# Binder replacements against small ribosomal subunit protein uS15

Target, small ribosomal subunit protein uS15: MARMHSGARGKSRSTKPADPQKPSWLEYKGKEVELLIVKYAKEGNNASKIGIILRDKYGIPSVQQICEKSISEILIEKQLAPTIPEDLIALMTKAISVRKHLEENKHDETARRGLILTESKIGRLSKYYKKTGKIPADWKYDPDRAKVFLG

Starting binder: PPLEFSEEDYELVEIMIAAQKDEDWELFDQALEQFLDNNEAFYGDSIEGGPIYNFIKDMFQILADAPDDFDEEEIMEEIEELMKEYEEEYNQ

Structure prediction before any mutation:
Amino acid sequence: MARMHSGARGKSRSTKPADPQKPSWLEYKGKEVELLIVKYAKEGNNASKIGIILRDKYGIPSVQQICEKSISEILIEKQLAPTIPEDLIALMTKAISVRKHLEENKHDETARRGLILTESKIGRLSKYYKKTGKIPADWKYDPDRAKVFLG
Amino acid sequence: PPLEFSEEDYELVEIMIAAQKDEDWELFDQALEQFLDNNEAFYGDSIEGGPIYNFIKDMFQILADAPDDFDEEEIMEEIEELMKEYEEEYNQ
């Protein structure tokens, strides 16, 4: 039923295309795309820039479709993810500590006020770093994920 | 007691909006701290259950989604509507 596509091309295979004579960019395999991502990350490009490079230079419109992972996930697996700035890490660490305290002390209004203030600072600092390219534009503060990385 | 945002609370929100547009984060923080002081009674018993905590999260989302050249009056109107929604929901 679905049509579109390029008509039949969304089903390209890792070893052999389903449709003969597909455009050449559909012939990139997941491993080849991963190697390109690693190359450009080592040259200092962030995930967003790498996506633009892959689209513009190699004609690869969707890494997720080919690799079943996002560019950011691949960078994390290869230990090439950008370093989060130290001031942002410090704020997130403080917020996680206060959240842990509040789990056992739910009526501590002073700690709750401190958590609100700290998470406000996390939000605005992360917005600033997204604008300047120091962290990925799709980065989000997630207390549960931050607890795993920092706690 | 009912949640009723004061005239000062609305003025503090206006200050935060203008401070964000000017990137005056010291002023933003001062206004936020005063807003939180004014509404301490409504923080709630859980991290994610109190009306003030949830309002602040929603307000920060509005500010985060605003384009860099946002119209202060449009954003203030959106946040004022949010404030009234929280008053109505909490006071039921």

All structures and binding effects here are inferred by computation rather than measured.

## Design 1

Binder Phe28 grazes target Ser120 and Arg124, while binder Ala64 makes a backbone hydrogen bond to target Lys127. How would F28Y with A64N change the interaction?

Result: The pair is predicted to strengthen it and is carried forward. Tyr28 packs against target Arg124, and Asn64 meets target Gly123 while keeping the backbone bond. The added packing may help, but neither replacement can be credited alone.

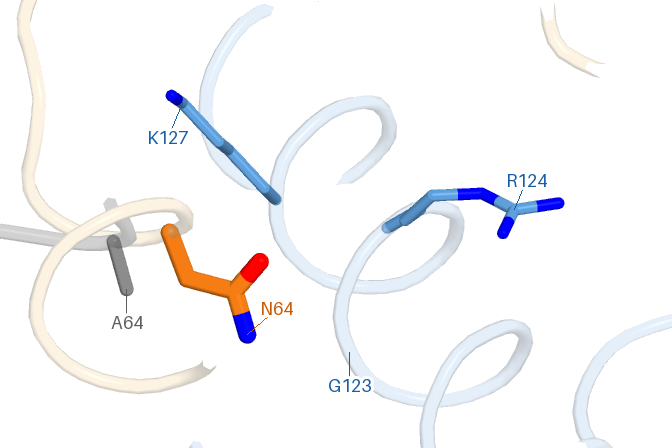
A64N with target Gly123, Arg124 and Lys127, showing the old side chain in gray, the new in orange and target residues in blue. These views use one predicted model apiece and draw its polar contacts as dashes; the description keeps to bonds found in a majority of the models.

## Design 2

Binder Ile47, in a loop, rests against target Leu115. Does I47S improve recognition of the target?

Result: No, predicted recognition is about the same, and Ile47 stays. Serine finds no lasting contact, but binder Ile56 now meets target Ile116, which may compensate.

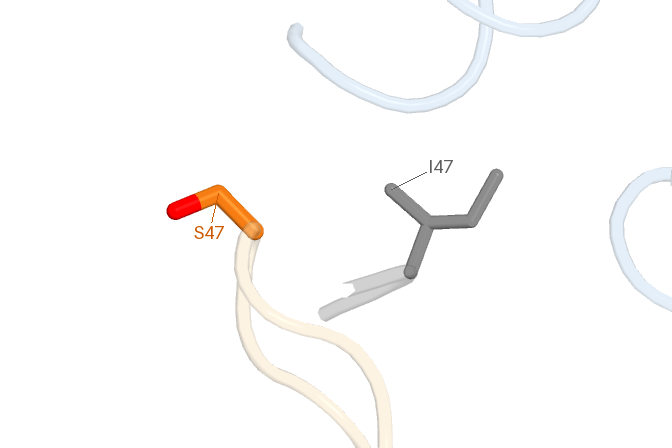
I47S, with the old binder overlaid on the new pose and no target residue near enough to draw.

## Design 3

Binder Ile56, in helix 3, only brushes target Ile116. Can I order I56V without worrying about losing binding?

Result: Yes, going by the prediction: binding should improve, and Val56 is kept. Valine packs against target Ile116, suggesting that the smaller branched side chain fits this nonpolar spot better.

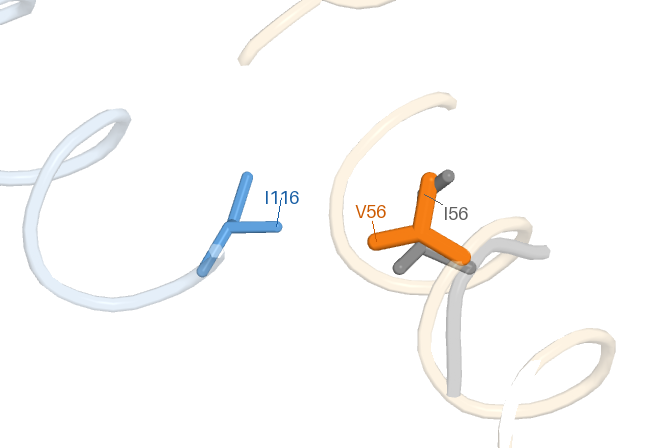
I56V with target Ile116.

## Design 4

Binder Leu32, in helix 2, lies against target Leu117. If a variant differs from the running best only by L32K, how does its affinity compare?

Result: Predicted affinity is far lower, so Leu32 stays. The complex cannot be modelled reliably, but lysine plausibly spoils a hydrophobic contact and brings positive charge to a basic surface.

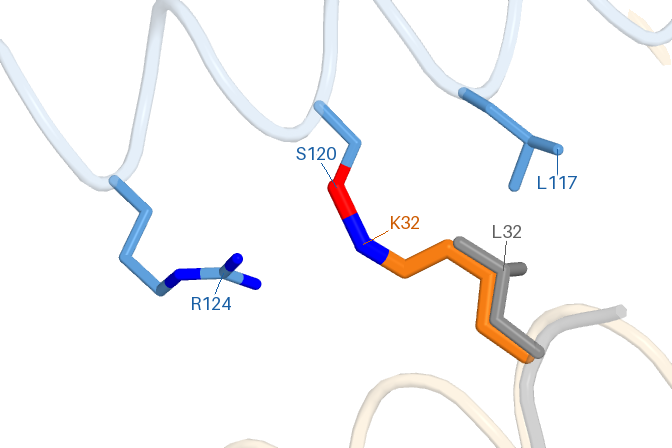
L32K with target Leu117, Ser120 and Arg124.

## Design 5

Binder Trp25, in helix 2, packs against target Arg124. What is the binding outcome of W25R?

Result: Impaired binding is predicted, and Trp25 stays. Arg25 hardly reaches target Arg124, probably because a broad aromatic face has given way to a repelling charge.

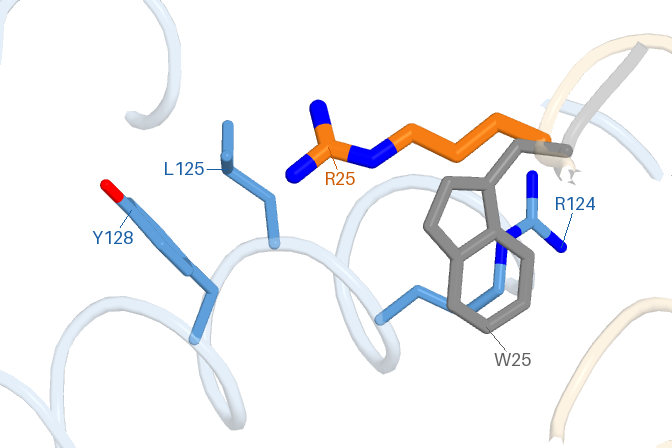
W25R with target Arg124, Leu125 and Tyr128.

## Design 6

Binder Asp29, in helix 2, forms a salt bridge with target Arg124. Is the D29E variant going to bind worse?

Result: Yes, it is predicted to, so Asp29 stays. Glu29 loses the bridge and only skims target Lys121. Since the charge is unchanged, the extra length probably misplaces the carboxylate.

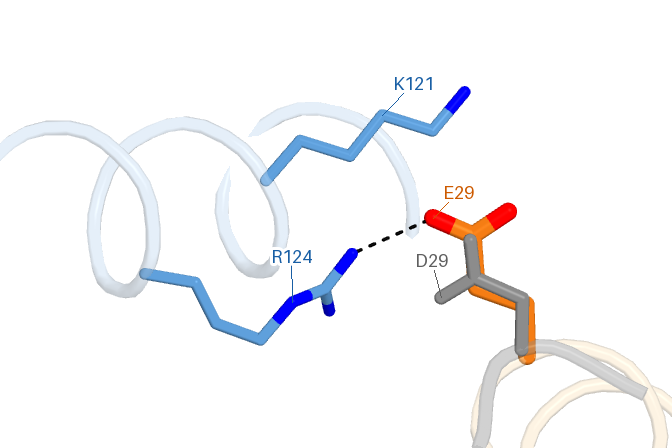
D29E with target Lys121 and Arg124.

## Design 7

Binder loop residue Asp45 touches and hydrogen-bonds to target His107. How would D45L change the interaction?

Result: Little change is predicted, and Asp45 stays. Leucine gives up those contacts and grazes target Glu109 and Arg112, suggesting that the hydrogen bond is dispensable.

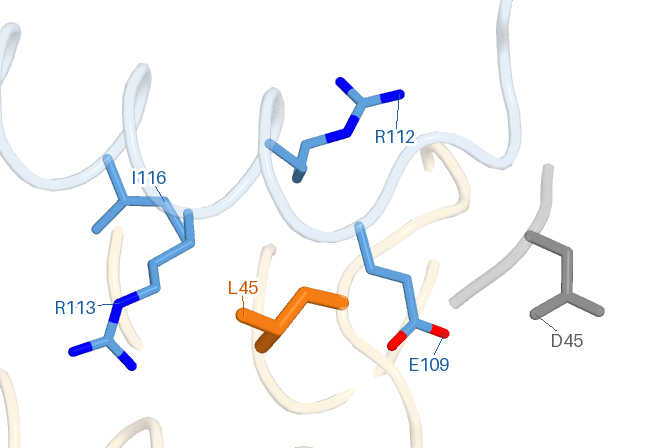
D45L with target Glu109, Arg112, Arg113 and Ile116, the old binder overlaid on the new pose.

## Design 8

Binder loop residue Ser46 makes a backbone hydrogen bond to target Arg112. Does S46W confer improved recognition?

Result: No, modelled recognition is essentially unaffected, and Ser46 stays. Tryptophan lies against the same arginine, perhaps making up for the lost bond.

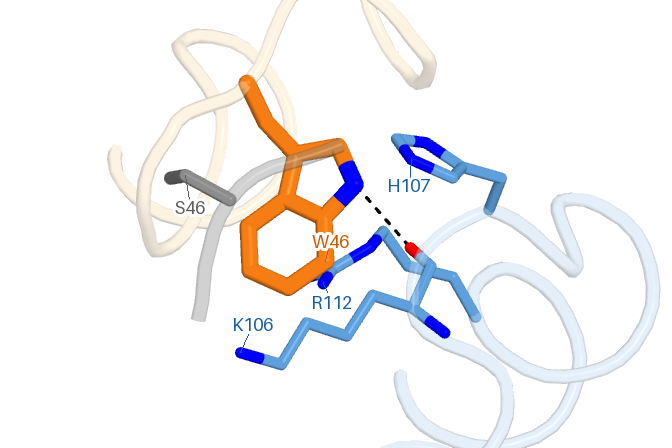
S46W with target Lys106, His107 and Arg112.

## Design 9

Binder Asp37, in helix 2, forms a salt bridge with target Arg113. Can I order D37L and expect to keep binding?

Result: Yes, predicted binding improves greatly, and Leu37 joins the running best. Leucine packs along target Arg113, which now pairs with binder Glu40 instead of binder Asp37 and Glu33. Binder Tyr43 also gains a backbone hydrogen bond to target Arg112. Covering arginine's hydrocarbon stem while a neighbor meets its charge may explain the gain.

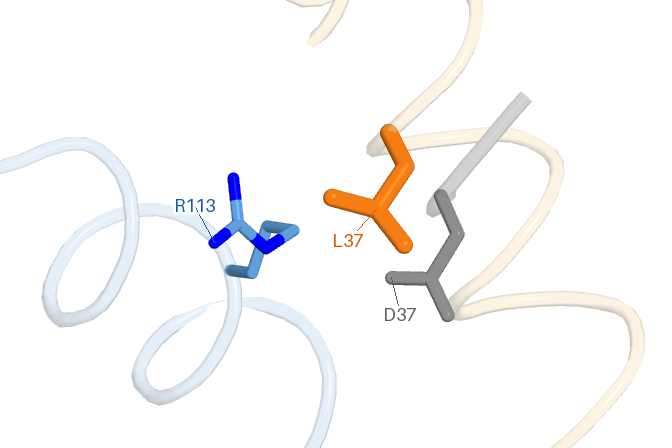
D37L with target Arg113.

## Design 10

Besides that backbone bond, binder loop residue Tyr43 rests against target Glu109, Arg112 and Arg113. Imagine the running best with only Y43K added: how would its affinity compare?

Result: Computed affinity is far lower, so Tyr43 stays. Lysine retains contact only with target Glu109, and binder Gly44 loses its backbone bond to target Arg112. Positive charge beside the target's arginines probably unsettles the loop.

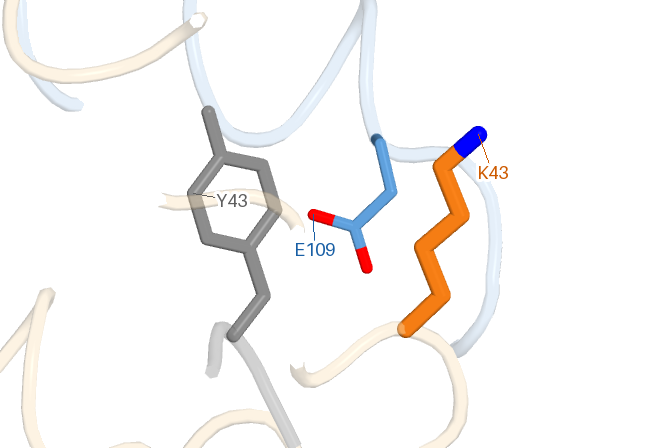
Y43K with target Glu109, the old binder overlaid on the new pose.

## Design 11

Binder Asp29 pairs with target Arg124 and touches target Leu117. Further along helix 2, Leu36 contacts target Arg113 and Ile116. What is the binding outcome of D29L with L36Y?

Result: Severely impaired binding is predicted, and neither replacement is kept. No trustworthy pose emerges. Leucine cannot form the salt bridge and tyrosine may crowd the interface, but their effects cannot be separated.

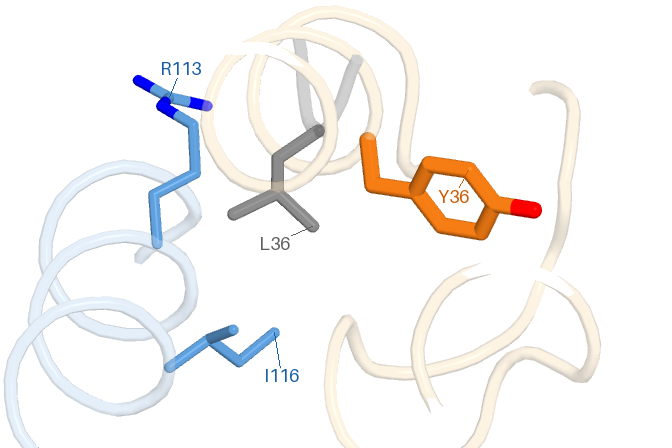
L36Y with target Arg113 and Ile116, the variant overlaid on the earlier design's pose.

## Design 12

Binder Phe60, in helix 3, sits against target Ile116 and Ser120. Is the F60D variant going to bind worse?

Result: No, about equal binding is expected, and Phe60 stays. Aspartate touches and hydrogen-bonds to target Ser120, which may offset the lost hydrophobic contact.

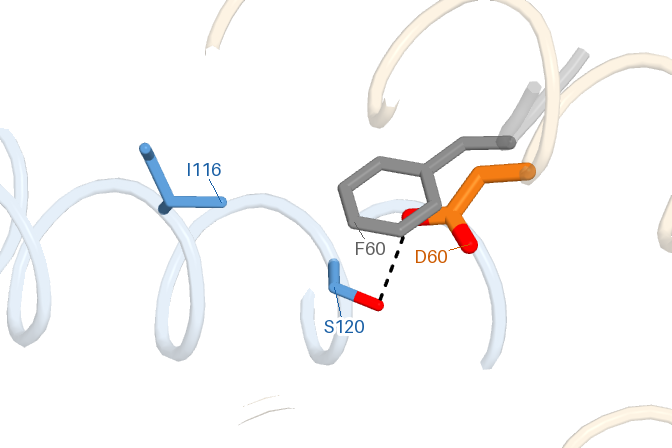
F60D with target Ile116 and Ser120.

## Design 13

Binder Ile47 now contacts target Arg99, Leu102 and Leu115, with a backbone bond to target Arg112. Binder Phe60 still meets target Ile116 and Ser120. How would I47E with F60K change the interaction?

Result: The pair is predicted to weaken it greatly and is dropped. Glu47 sits near target Glu103, while Lys60 hydrogen-bonds to target Ser120 but approaches target Arg124. Either like-charge pairing, or both, could be responsible.

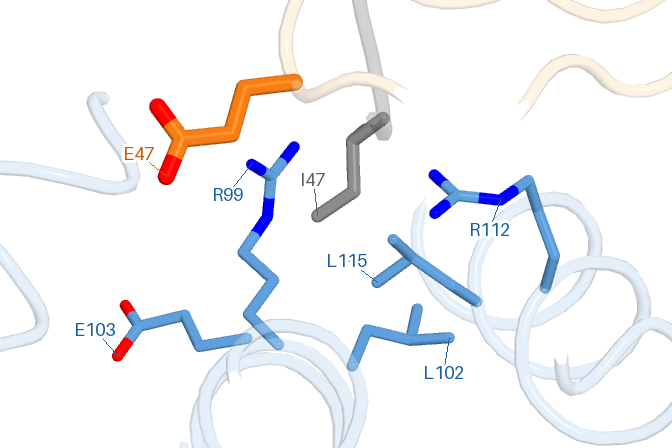
I47E with target Arg99, Leu102, Glu103, Arg112 and Leu115.

## Design 14

Binder Tyr43 covers target Glu109, Arg112 and Arg113, and binder Phe60 covers target Ile116 and Ser120. Does Y43D with F60D improve recognition?

Result: No, predicted recognition is roughly unchanged, and neither is kept. Asp43 only brushes target Arg112, while Asp60 again bonds to target Ser120. Tolerance of aspartate here suggests that Y43K suffers more from its charge than from losing the ring.

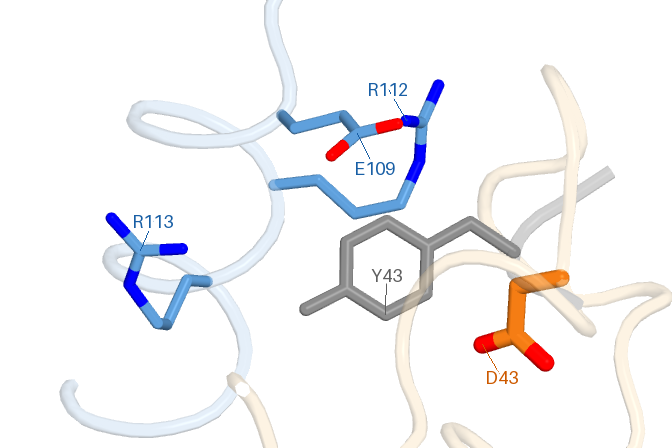
Y43D with target Glu109, Arg112 and Arg113.

## Design 15

In the running best, binder Tyr28 only skims target Ser120 and Arg124. Binder Ile47 contacts target Arg99, Leu102, Leu115 and, through a backbone bond, Arg112. Can I order Y28W with I47V without losing binding?

Result: No, predicted binding drops sharply, and both are set aside. Trp28 grazes target Arg124, and Val47 keeps only the target's two leucines. Extra bulk at 28 or lost contacts at 47 may matter, but neither is tested alone.

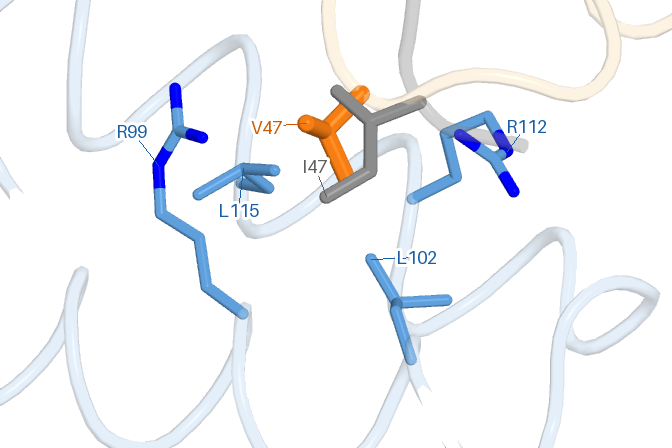
I47V with target Arg99, Leu102, Arg112 and Leu115.

## Design 16

Binder Leu37 lies along target Arg113. With L37E as the only difference from the running best, how would affinity compare?

Result: Predicted affinity is comparable, and Leu37 stays. Glutamate packs against the same arginine, so the advantage over aspartate probably lies in reach and packing rather than in removing charge.

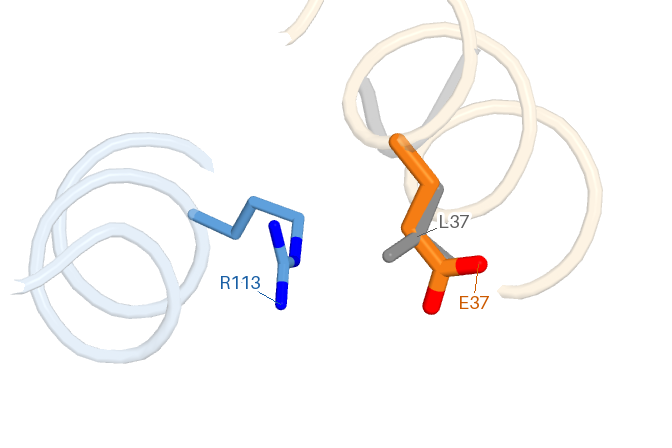
L37E with target Arg113.

## Design 17

Binder loop residue Glu40 bridges to target Arg113 while touching the like-charged target Glu109. How would you characterize the binding outcome of E40W?

Result: Predicted binding is impaired, and Glu40 stays. Tryptophan still touches target Glu109, but losing the salt bridge apparently outweighs any relief from repulsion.

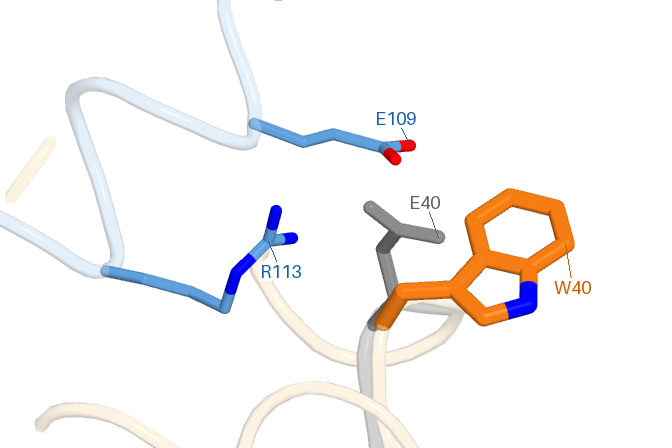
E40W with target Glu109 and Arg113.

## What does this target want from a binder?

The overall best is design 9, carrying F28Y, D37L, I56V and A64N: PPLEFSEEDYELVEIMIAAQKDEDWELYDQALEQFLLNNEAFYGDSIEGGPIYNFVKDMFQILNDAPDDFDEEEIMEEIEELMKEYEEEYNQ

It is predicted to bind far better than the start, with a confidently modelled interface.

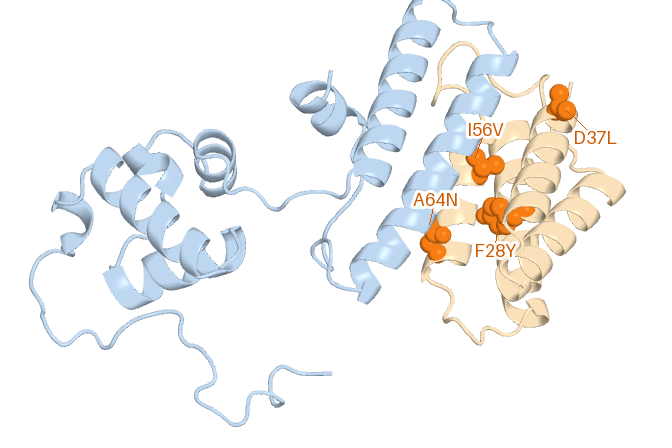
The final complex, with the target pale blue, the binder pale orange and side chains that differ from the start as orange spheres.

The predictions favor nonpolar packing on target Arg113, Ile116 and Leu117, supplied by binder Leu32, Leu36, Leu37 and a compact Val56. Glutamate serves about as well at 37. Around this center, they favor binder Trp25 and the short acid Asp29 against target Arg124, and binder Glu40 paired with target Arg113. Binder Tyr28 and Asn64 are supported only as a pair.

Binder positions 45, 46, 47 and 60 each tolerate a very different side chain, and 43 accepts aspartate alongside F60D. The predictions disfavor positive charge at binder positions 25, 32 and 43, which face a basic surface, and replacements that break the salt bridges at 29 and 40. They also argue against the combinations D29L with L36Y, I47E with F60K, and Y28W with I47V.